# Mutating a nanobody against a Knr4/Smi1-like protein

The target is a Knr4/Smi1-like domain-containing protein from Gemmataceae, possibly just one domain of it: MELREVLRGDKHQWDGNTPISPVDLADLVVWSPALLPTEYLDLLRLSNGGHASLAGYPSYARIWPARAVIEYNRVYEIQQCVPGFVGFGDDGGEVLIGFDTRHDSPYPIRAVPFTPMEWSSAIDVADDFHEFIGRMLQRG

The starting binder is a 112-residue nanobody: EVQLVESGGGLVQAGGSLRLSCVASGITINALGMAWYRQPPGNERDWVATIYIGKIEYADSVKGRFTVSRDNAKNTLYLQMNSLEPEDTATYYCWDDLNEIWGQGTLVTVSS

Predicted starting complex, target first:
Amino acid sequence: MELREVLRGDKHQWDGNTPISPVDLADLVVWSPALLPTEYLDLLRLSNGGHASLAGYPSYARIWPARAVIEYNRVYEIQQCVPGFVGFGDDGGEVLIGFDTRHDSPYPIRAVPFTPMEWSSAIDVADDFHEFIGRMLQRG
Amino acid sequence: EVQLVESGGGLVQAGGSLRLSCVASGITINALGMAWYRQPPGNERDWVATIYIGKIEYADSVKGRFTVSRDNAKNTLYLQMNSLEPEDTATYYCWDDLNEIWGQGTLVTVSS
Repeated sequence: MELREVLRGDKHQWDGNTPISPVDLADLVVWSPALLPTEYLDLLRLSNGGHASLAGYPSYARIWPARAVIEYNRVYEIQQCVPGFVGFGDDGGEVLIGFDTRHDSPYPIRAVPFTPMEWSSAIDVADDFHEFIGRMLQRG
Repeated sequence: EVQLVESGGGLVQAGGSLRLSCVASGITINALGMAWYRQPPGNERDWVATIYIGKIEYADSVKGRFTVSRDNAKNTLYLQMNSLEPEDTATYYCWDDLNEIWGQGTLVTVSS
């Protein structure tokens, strides 16, 4: 299912935001320690973050607006605590969701709790962003 | 459905104190970060403070005078304002940037 069609027409699961501004998109790309997946950037161009319930783990997820991505990665020192992890969301509580950039693209999607924030606490979420966003956009 | 409602504003003399409340409904208060902003009359909104997990950041102009806290059981964010100055006169808003929602605001007027 195409991102544009689901985000425009189907609202059963995804609750989104207005499209990202060109300035905020540029700031995100400049900030990022890793090359961000094209489909993730395409999502932000249609909806600057959003949230949905999912089947499986996690049962709820939030994708952050780009400004929050920059803010929370910095404030929580995510790259320092979990080198190679680029946070882009959370589970509605205190578990981060992000790209595992220790490997080449496509990056696996991992969940890392705030406490303890470290790779040994990481949980597998999806093989890549395509799989992850597909789960968020599907009726559960 | 998701709503933030501020209260506790009013008129106070310089040197006085007020406590503002921001009650969230339709959602649980954002655990990762909630902020206070203020808009002085005829001016743009200025950042005041943000409470994160395990830390709080304040604008230099309010540091030492204002304290942010939250009560998860009441789904409420607070702003304690002490040693108020006329320059603190503004409409105060709470902000949840993950849901991109502002409250309606509560007016604080500090008389000299």

The site centres on a helical stretch of the target bearing Glu71, Tyr72, Arg74, Val75 and Tyr76. Around it lie Arg62 and Asp90 on strands, and Trp64, Pro65 and Phe114 on loops. The nanobody meets this surface with all three of its binding loops, CDR1, CDR2 and CDR3.

Residues are numbered sequentially along each chain, not by an antibody scheme. Every structure and outcome here is computed rather than measured. Each mutant is built on and compared with the baseline, the best design so far.

## 1. p.Tyr52Glu

With p.Tyr52Glu in CDR2, the mutant ranks far worse. The binder's Tyr52 hydrogen-bonds to the target's Glu71 and rests against Tyr72, Val75 and Tyr76. The mutant has no reliable predicted placement, plausibly because it loses the ring and puts one acid beside another.

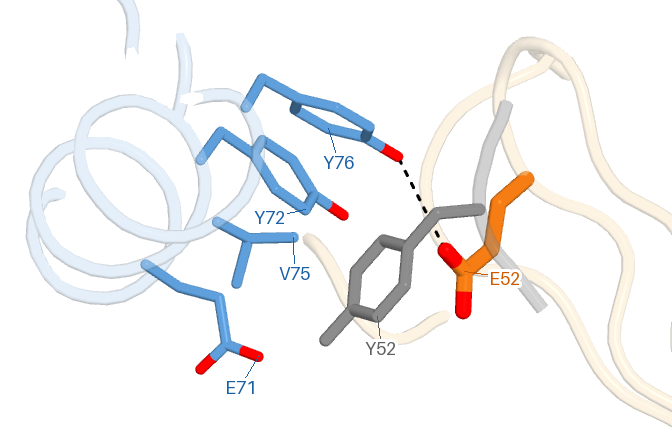
Position 52 in p.Tyr52Glu, old side chain gray and new one orange, with the target's Glu71, Tyr72, Val75 and Tyr76 in blue. Dashes in these pictures mark polar contacts in a single prediction; the text follows the consensus of the predictions, so the two can differ.

## 2. p.Ala31Asn and p.Leu98Thr

Together, p.Ala31Asn in CDR1 and p.Leu98Thr in CDR3 rank better and become the baseline. Ala31 has no stable contact, while Asn31 brushes the target's Tyr76, Gly93 and Glu94. Leu98 lies against the target's Arg62, Trp64 and Tyr72; Thr98 keeps Arg62 and hydrogen-bonds to Tyr72.

The binder's Asp97 loses its own bond to Tyr72, and its Glu100 gains one to the target's Asn48. Neither mutation can be credited separately.

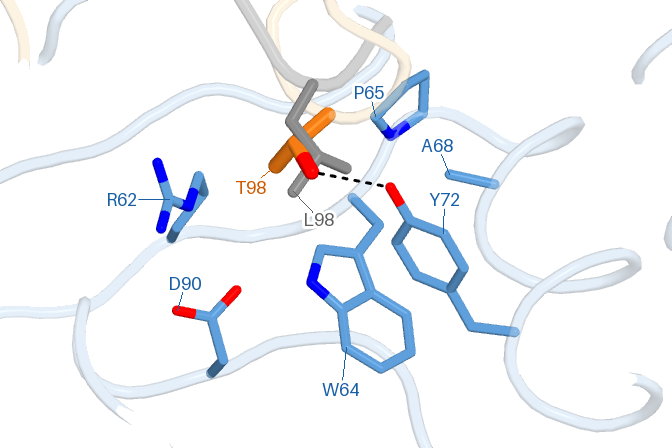
The p.Leu98Thr mutation near the target's Arg62, Trp64 and Tyr72.

## 3. p.Glu57Gly

The CDR2 mutant p.Glu57Gly is far less likely to bind, by the model. Glu57 forms a salt bridge with the target's Arg74, and glycine has no side chain to offer. The binder's Glu100 also lets go of Asn48. The charge pair probably matters, though glycine may loosen the backbone too.

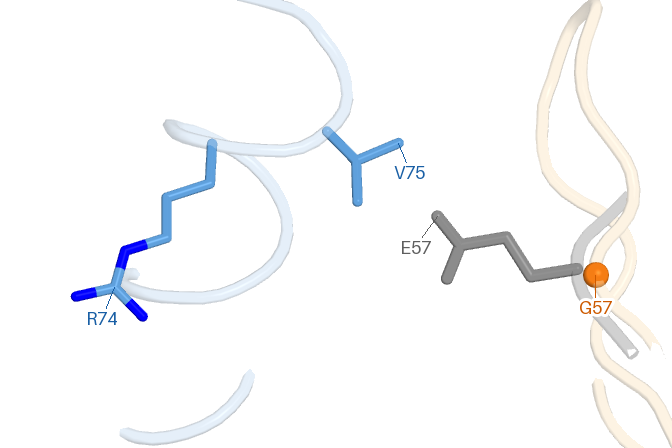
The p.Glu57Gly mutation beside the target's Arg74 and Val75.

## 4. p.Asn30Met

In CDR1, p.Asn30Met ranks worse. Asn30 only grazes the target's Arg62 and Tyr72, whereas Met30 bonds through its backbone to Arg62 and Gly92 and touches Gly93 and Glu94. The binder's Ile29 gains contacts too, but its Ile53 leaves Glu94 and its Glu100 leaves Asn48. Added contact does not guarantee a better rank.

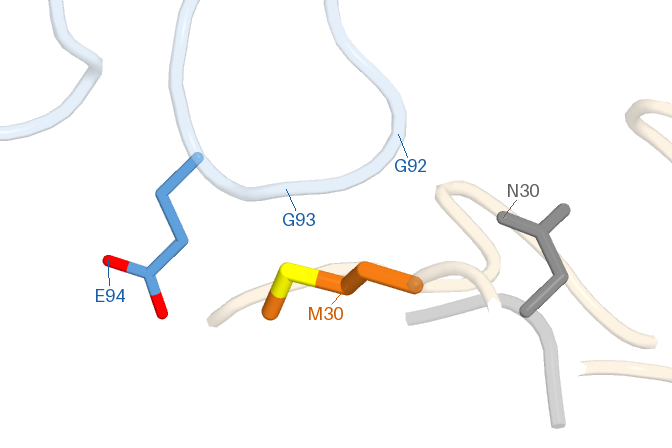
The p.Asn30Met mutation near the target's Gly92, Gly93 and Glu94, with the old binder laid onto the new pose.

## 5. p.Thr50Phe

The model rates p.Thr50Phe, in CDR2, less likely to bind. Thr50 just reaches the target's Glu71, and Phe50 finds no lasting partner. The binder's Tyr52 loses contact with Tyr72, so the bulky ring may disturb its neighbour. The Glu100 bond to Asn48 also goes.

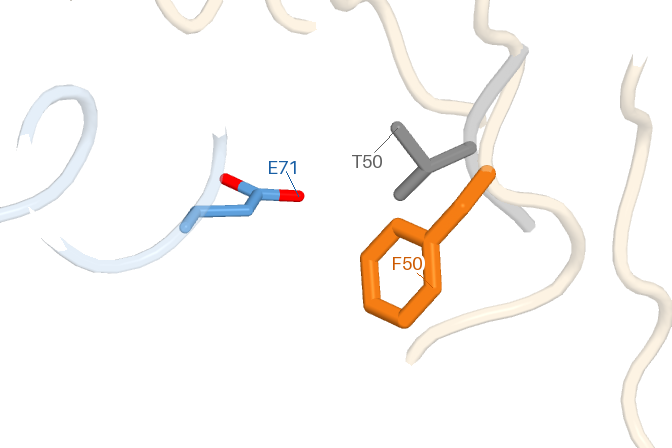
The p.Thr50Phe mutation near the target's Glu71.

## 6. p.Tyr52Met

Introducing p.Tyr52Met gives a far worse rank. Methionine still meets the target's Val75 and Tyr76, but gives up Tyr72 and the hydrogen bond to Glu71. The binder's Asp97 and Glu100 lose contacts as well. A hydrophobic chain apparently does only part of tyrosine's job.

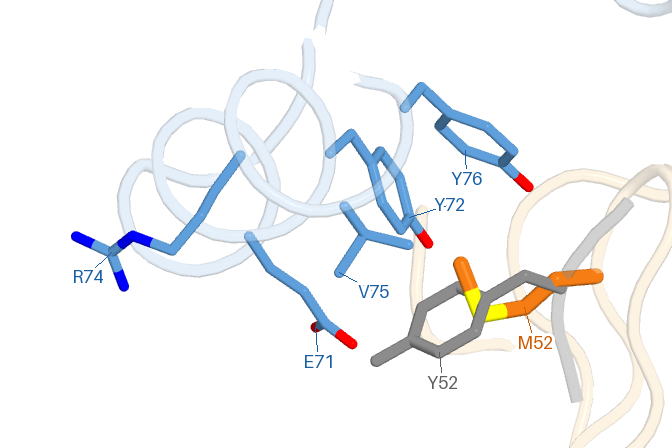
The p.Tyr52Met mutation among the target's Glu71, Tyr72, Val75 and Tyr76.

## 7. p.Gly33Ile

By the model, p.Gly33Ile in CDR1 makes binding far less likely. The backbone of Gly33 hydrogen-bonds to the target's Tyr72, and with isoleucine there the complex cannot be modelled with confidence. Such a close approach may leave no room for a side chain.

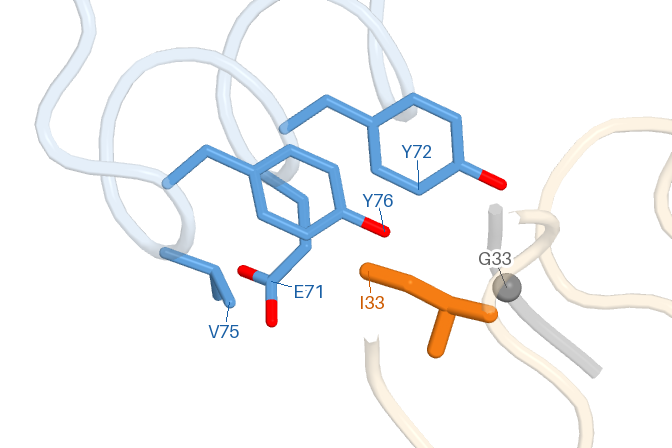
The p.Gly33Ile mutation by the target's Glu71, Tyr72, Val75 and Tyr76.

## 8. p.Thr98Ser

The p.Thr98Ser mutant ranks worse. Both residues touch the target's Arg62 and hydrogen-bond to Tyr72, so the contacts do not explain the drop. Threonine's extra methyl group may help fill space or steady the loop.

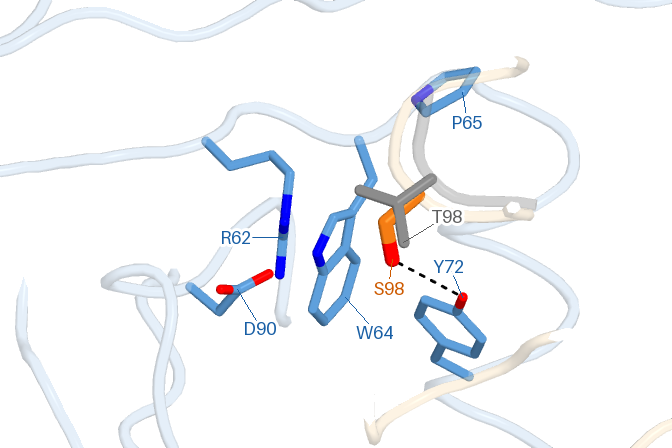
The p.Thr98Ser mutation near the target's Arg62, Trp64 and Tyr72.

## 9. p.Asn31Ser and p.Asp97Glu

Combining p.Asn31Ser with p.Asp97Glu in CDR3 lowers the modelled likelihood of binding. Ser31 loses asparagine's light contact with the target. Glu97, like Asp97, sits against the target's Tyr72 with its negative charge near Glu71, and the binder's Glu57 now approaches that acid too. Either mutation could be responsible.

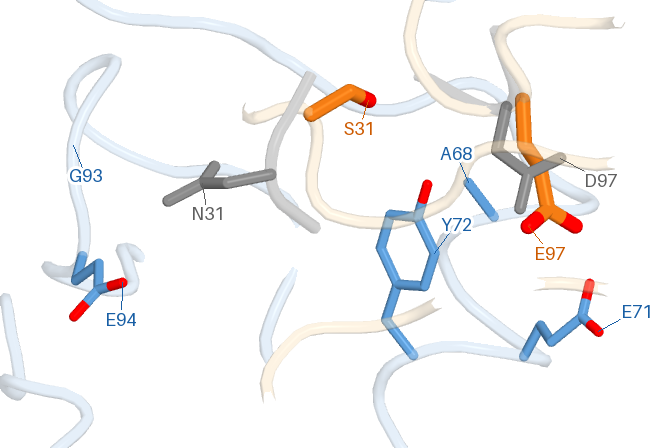
The p.Asp97Glu and p.Asn31Ser mutations with the target's Glu71, Tyr72, Gly93 and Glu94.

## 10. p.Glu100Phe

At the end of CDR3, p.Glu100Phe ranks worse. Phenylalanine keeps glutamate's contact with the target's Pro65 but cannot hydrogen-bond to Asn48, and it finds no new partner. The binder's Asp97 also slips off Tyr72.

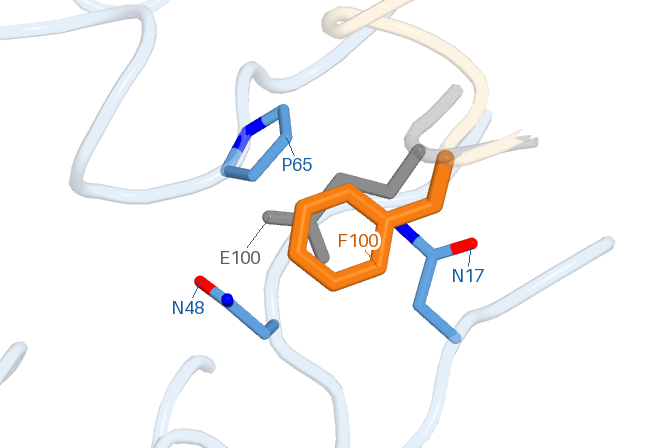
The p.Glu100Phe mutation near the target's Asn17, Asn48 and Pro65.

## 11. p.Glu100Leu

The p.Glu100Leu mutant is more likely to bind, by the model, and takes over as the baseline. Leucine also forfeits the bond to the target's Asn48, but nestles against Asn17 as well as Pro65. That bond is evidently dispensable, and the difference from phenylalanine probably comes down to shape.

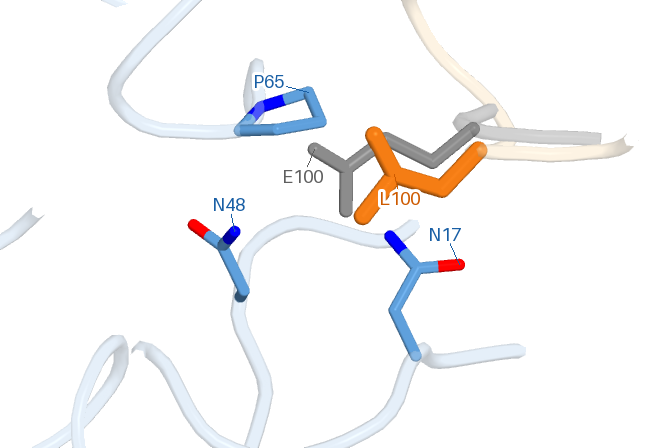
The p.Glu100Leu mutation near the target's Asn17, Asn48 and Pro65.

## 12. p.Leu32Asn

A far worse rank follows p.Leu32Asn in CDR1. Leu32 sits against the target's Trp64, Tyr72 and Asp90, with its backbone bonded to Tyr76. Asparagine is similar in size but polar, and the model finds no convincing arrangement for the mutant. This largely aromatic patch seems to need a hydrophobic partner.

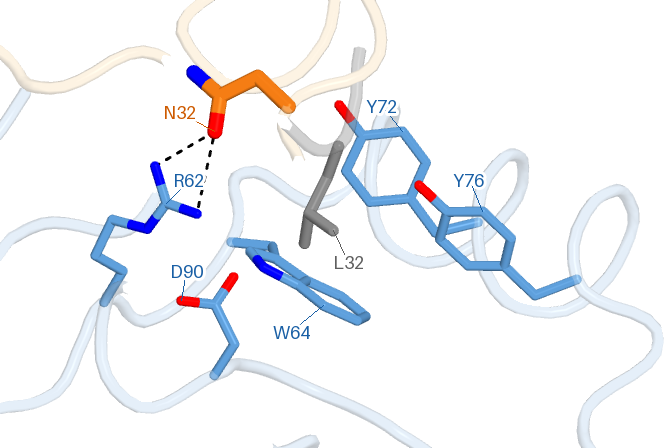
The p.Leu32Asn mutation among the target's Trp64, Tyr72, Tyr76 and Asp90.

## 13. p.Asn30Ser

With p.Asn30Ser, the design ranks worse. In the current baseline, Asn30 hydrogen-bonds to the target's Arg62 and Tyr72; the shorter serine only skims Arg62. The binder's Leu32 gains contact with Tyr76, but its Asn31 loses a bond to the backbone of Gly93. Since methionine also lowers the rank, asparagine's particular reach and polarity may suit this spot.

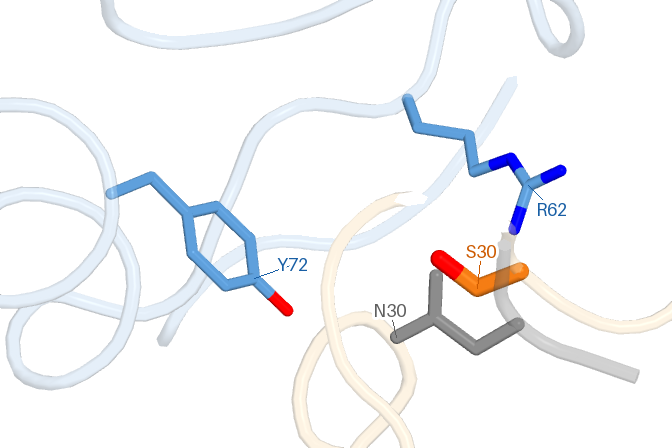
The p.Asn30Ser mutation beside the target's Arg62 and Tyr72.

## 14. p.Ile53Leu

In CDR2, p.Ile53Leu leaves the nanobody far less likely to bind, by the model. Ile53 touches the target's Tyr76, Glu94 and Phe114, and its backbone hydrogen-bonds to Tyr76. Leu53 loses Tyr76 altogether, and the binder shifts.

Its Trp47 and Thr50 now engage Val75 and Glu71, while Asn30 and Asn31 lose their hydrogen bonds. Moving one methyl branch appears enough to unseat the interface.

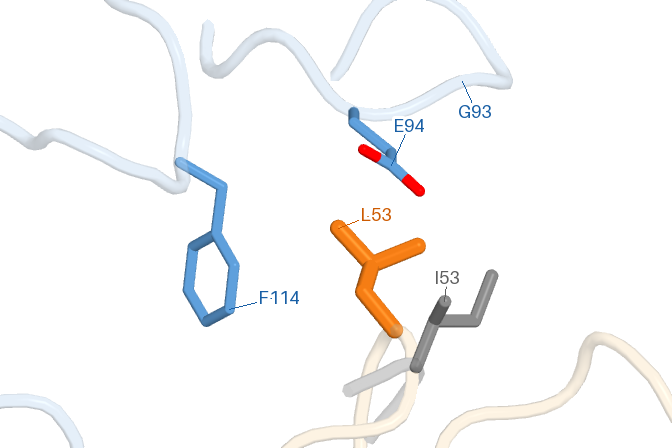
The p.Ile53Leu mutation near the target's Gly93, Glu94 and Phe114, with the old binder laid onto the new pose.

## 15. p.Tyr52Lys

The p.Tyr52Lys mutant ranks far worse. Lysine could in principle pair with the target's Glu71, tyrosine's hydrogen-bond partner, yet no dependable pose emerges. Acidic, hydrophobic and basic replacements all fall well short, suggesting that the site wants tyrosine's combination of ring and hydroxyl.

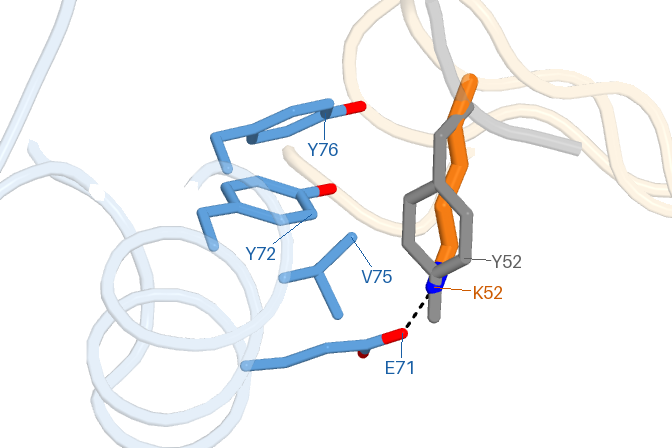
The p.Tyr52Lys mutation among the target's Glu71, Tyr72, Val75 and Tyr76.

## 16. p.Asp97Thr and p.Thr98Glu

The pair p.Asp97Thr and p.Thr98Glu ranks worse. Thr97 removes a negative charge near the target's Glu71 and touches Ala68. Glu98 turns threonine's contact with Arg62 into a salt bridge and engages Trp64 and Tyr72, but brings its charge close to the target's Asp90.

The binder's Asn30 and Asn31 lose their bonds to Arg62 and Gly93. These costs may outweigh the gains, though the two mutations cannot be separated.

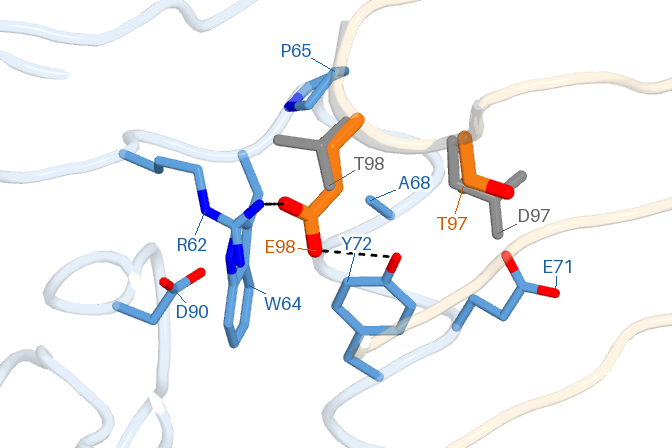
The p.Asp97Thr and p.Thr98Glu mutations near the target's Arg62, Ala68, Glu71, Tyr72 and Asp90.

## 17. p.Asp97Leu

On its own, p.Asp97Leu ranks better and becomes the baseline. Asp97 holds a negative charge near the target's Glu71, whereas Leu97 is neutral and leans on Tyr72. Relieving repulsion while covering the ring is a plausible explanation.

Elsewhere, the binder's Lys55 meets Val75 and its Glu57 nears Glu71. Its Tyr52 sits less snugly against Glu71, and its Ile53 leaves Glu94.

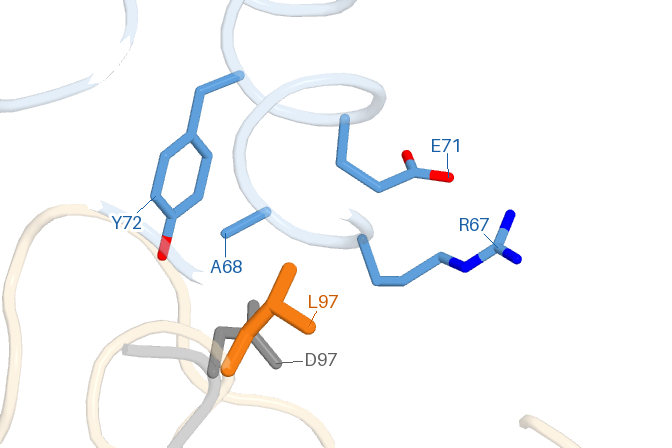
The p.Asp97Leu mutation near the target's Ala68, Glu71 and Tyr72.

## 18. p.Gly33Trp and p.Ile53Leu

Pairing p.Gly33Trp with p.Ile53Leu makes binding far less likely, by the model. In the baseline, these positions bond through their backbones to the target's Tyr72 and Tyr76, respectively. The mutant cannot be placed with confidence. Tryptophan probably crowds the helix, but p.Ile53Leu is already costly alone in mutant 14.

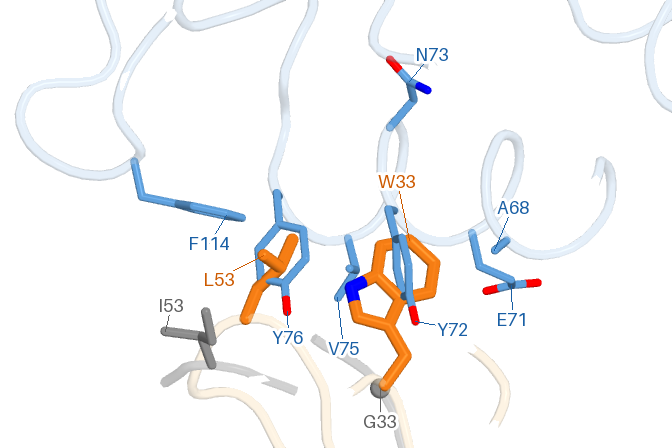
The p.Gly33Trp and p.Ile53Leu mutations by the target's Tyr72, Tyr76 and Phe114, with the mutant laid onto the earlier design's pose.

## What this target wants

The best design is mutant 17, carrying p.Ala31Asn, p.Asp97Leu, p.Leu98Thr and p.Glu100Leu. It ranks far better than the start, and its predicted interface is confident.

Its sequence is: EVQLVESGGGLVQAGGSLRLSCVASGITINNLGMAWYRQPPGNERDWVATIYIGKIEYADSVKGRFTVSRDNAKNTLYLQMNSLEPEDTATYYCWDLTNLIWGQGTLVTVSS

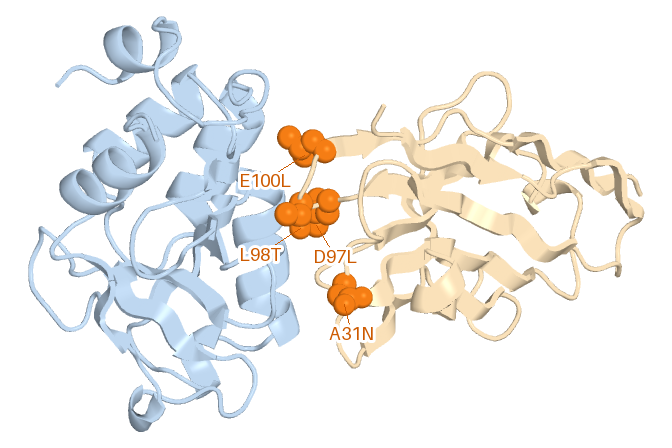
The final complex, with the target pale blue, the binder pale orange and side chains that differ from the start as orange spheres.

The predictions favor keeping the CDR1 and CDR2 core around the target's Tyr72 and Tyr76. That means hydrophobic Leu32 against the aromatic patch, tiny Gly33 beside the helix, Tyr52 supplying a ring and a hydrogen bond to Glu71, and beta-branched Ile53 against Tyr76 and Phe114. At the edges, they favor acidic Glu57 opposite the target's Arg74 and asparagine at binder position 30.

The room for predicted improvement lies mainly in CDR3. Leucine suits position 97, against the target's Tyr72, and position 100, against Asn17 and Pro65. Threonine is favored over serine at 98, where it touches Arg62 and hydrogen-bonds to Tyr72.

The predictions argue against bulk at binder positions 33 and 50, phenylalanine at 100, a polar residue at 32, and an acid at 52 or 97 beside the target's Glu71. Even conservative swaps, such as leucine for Ile53, call for caution.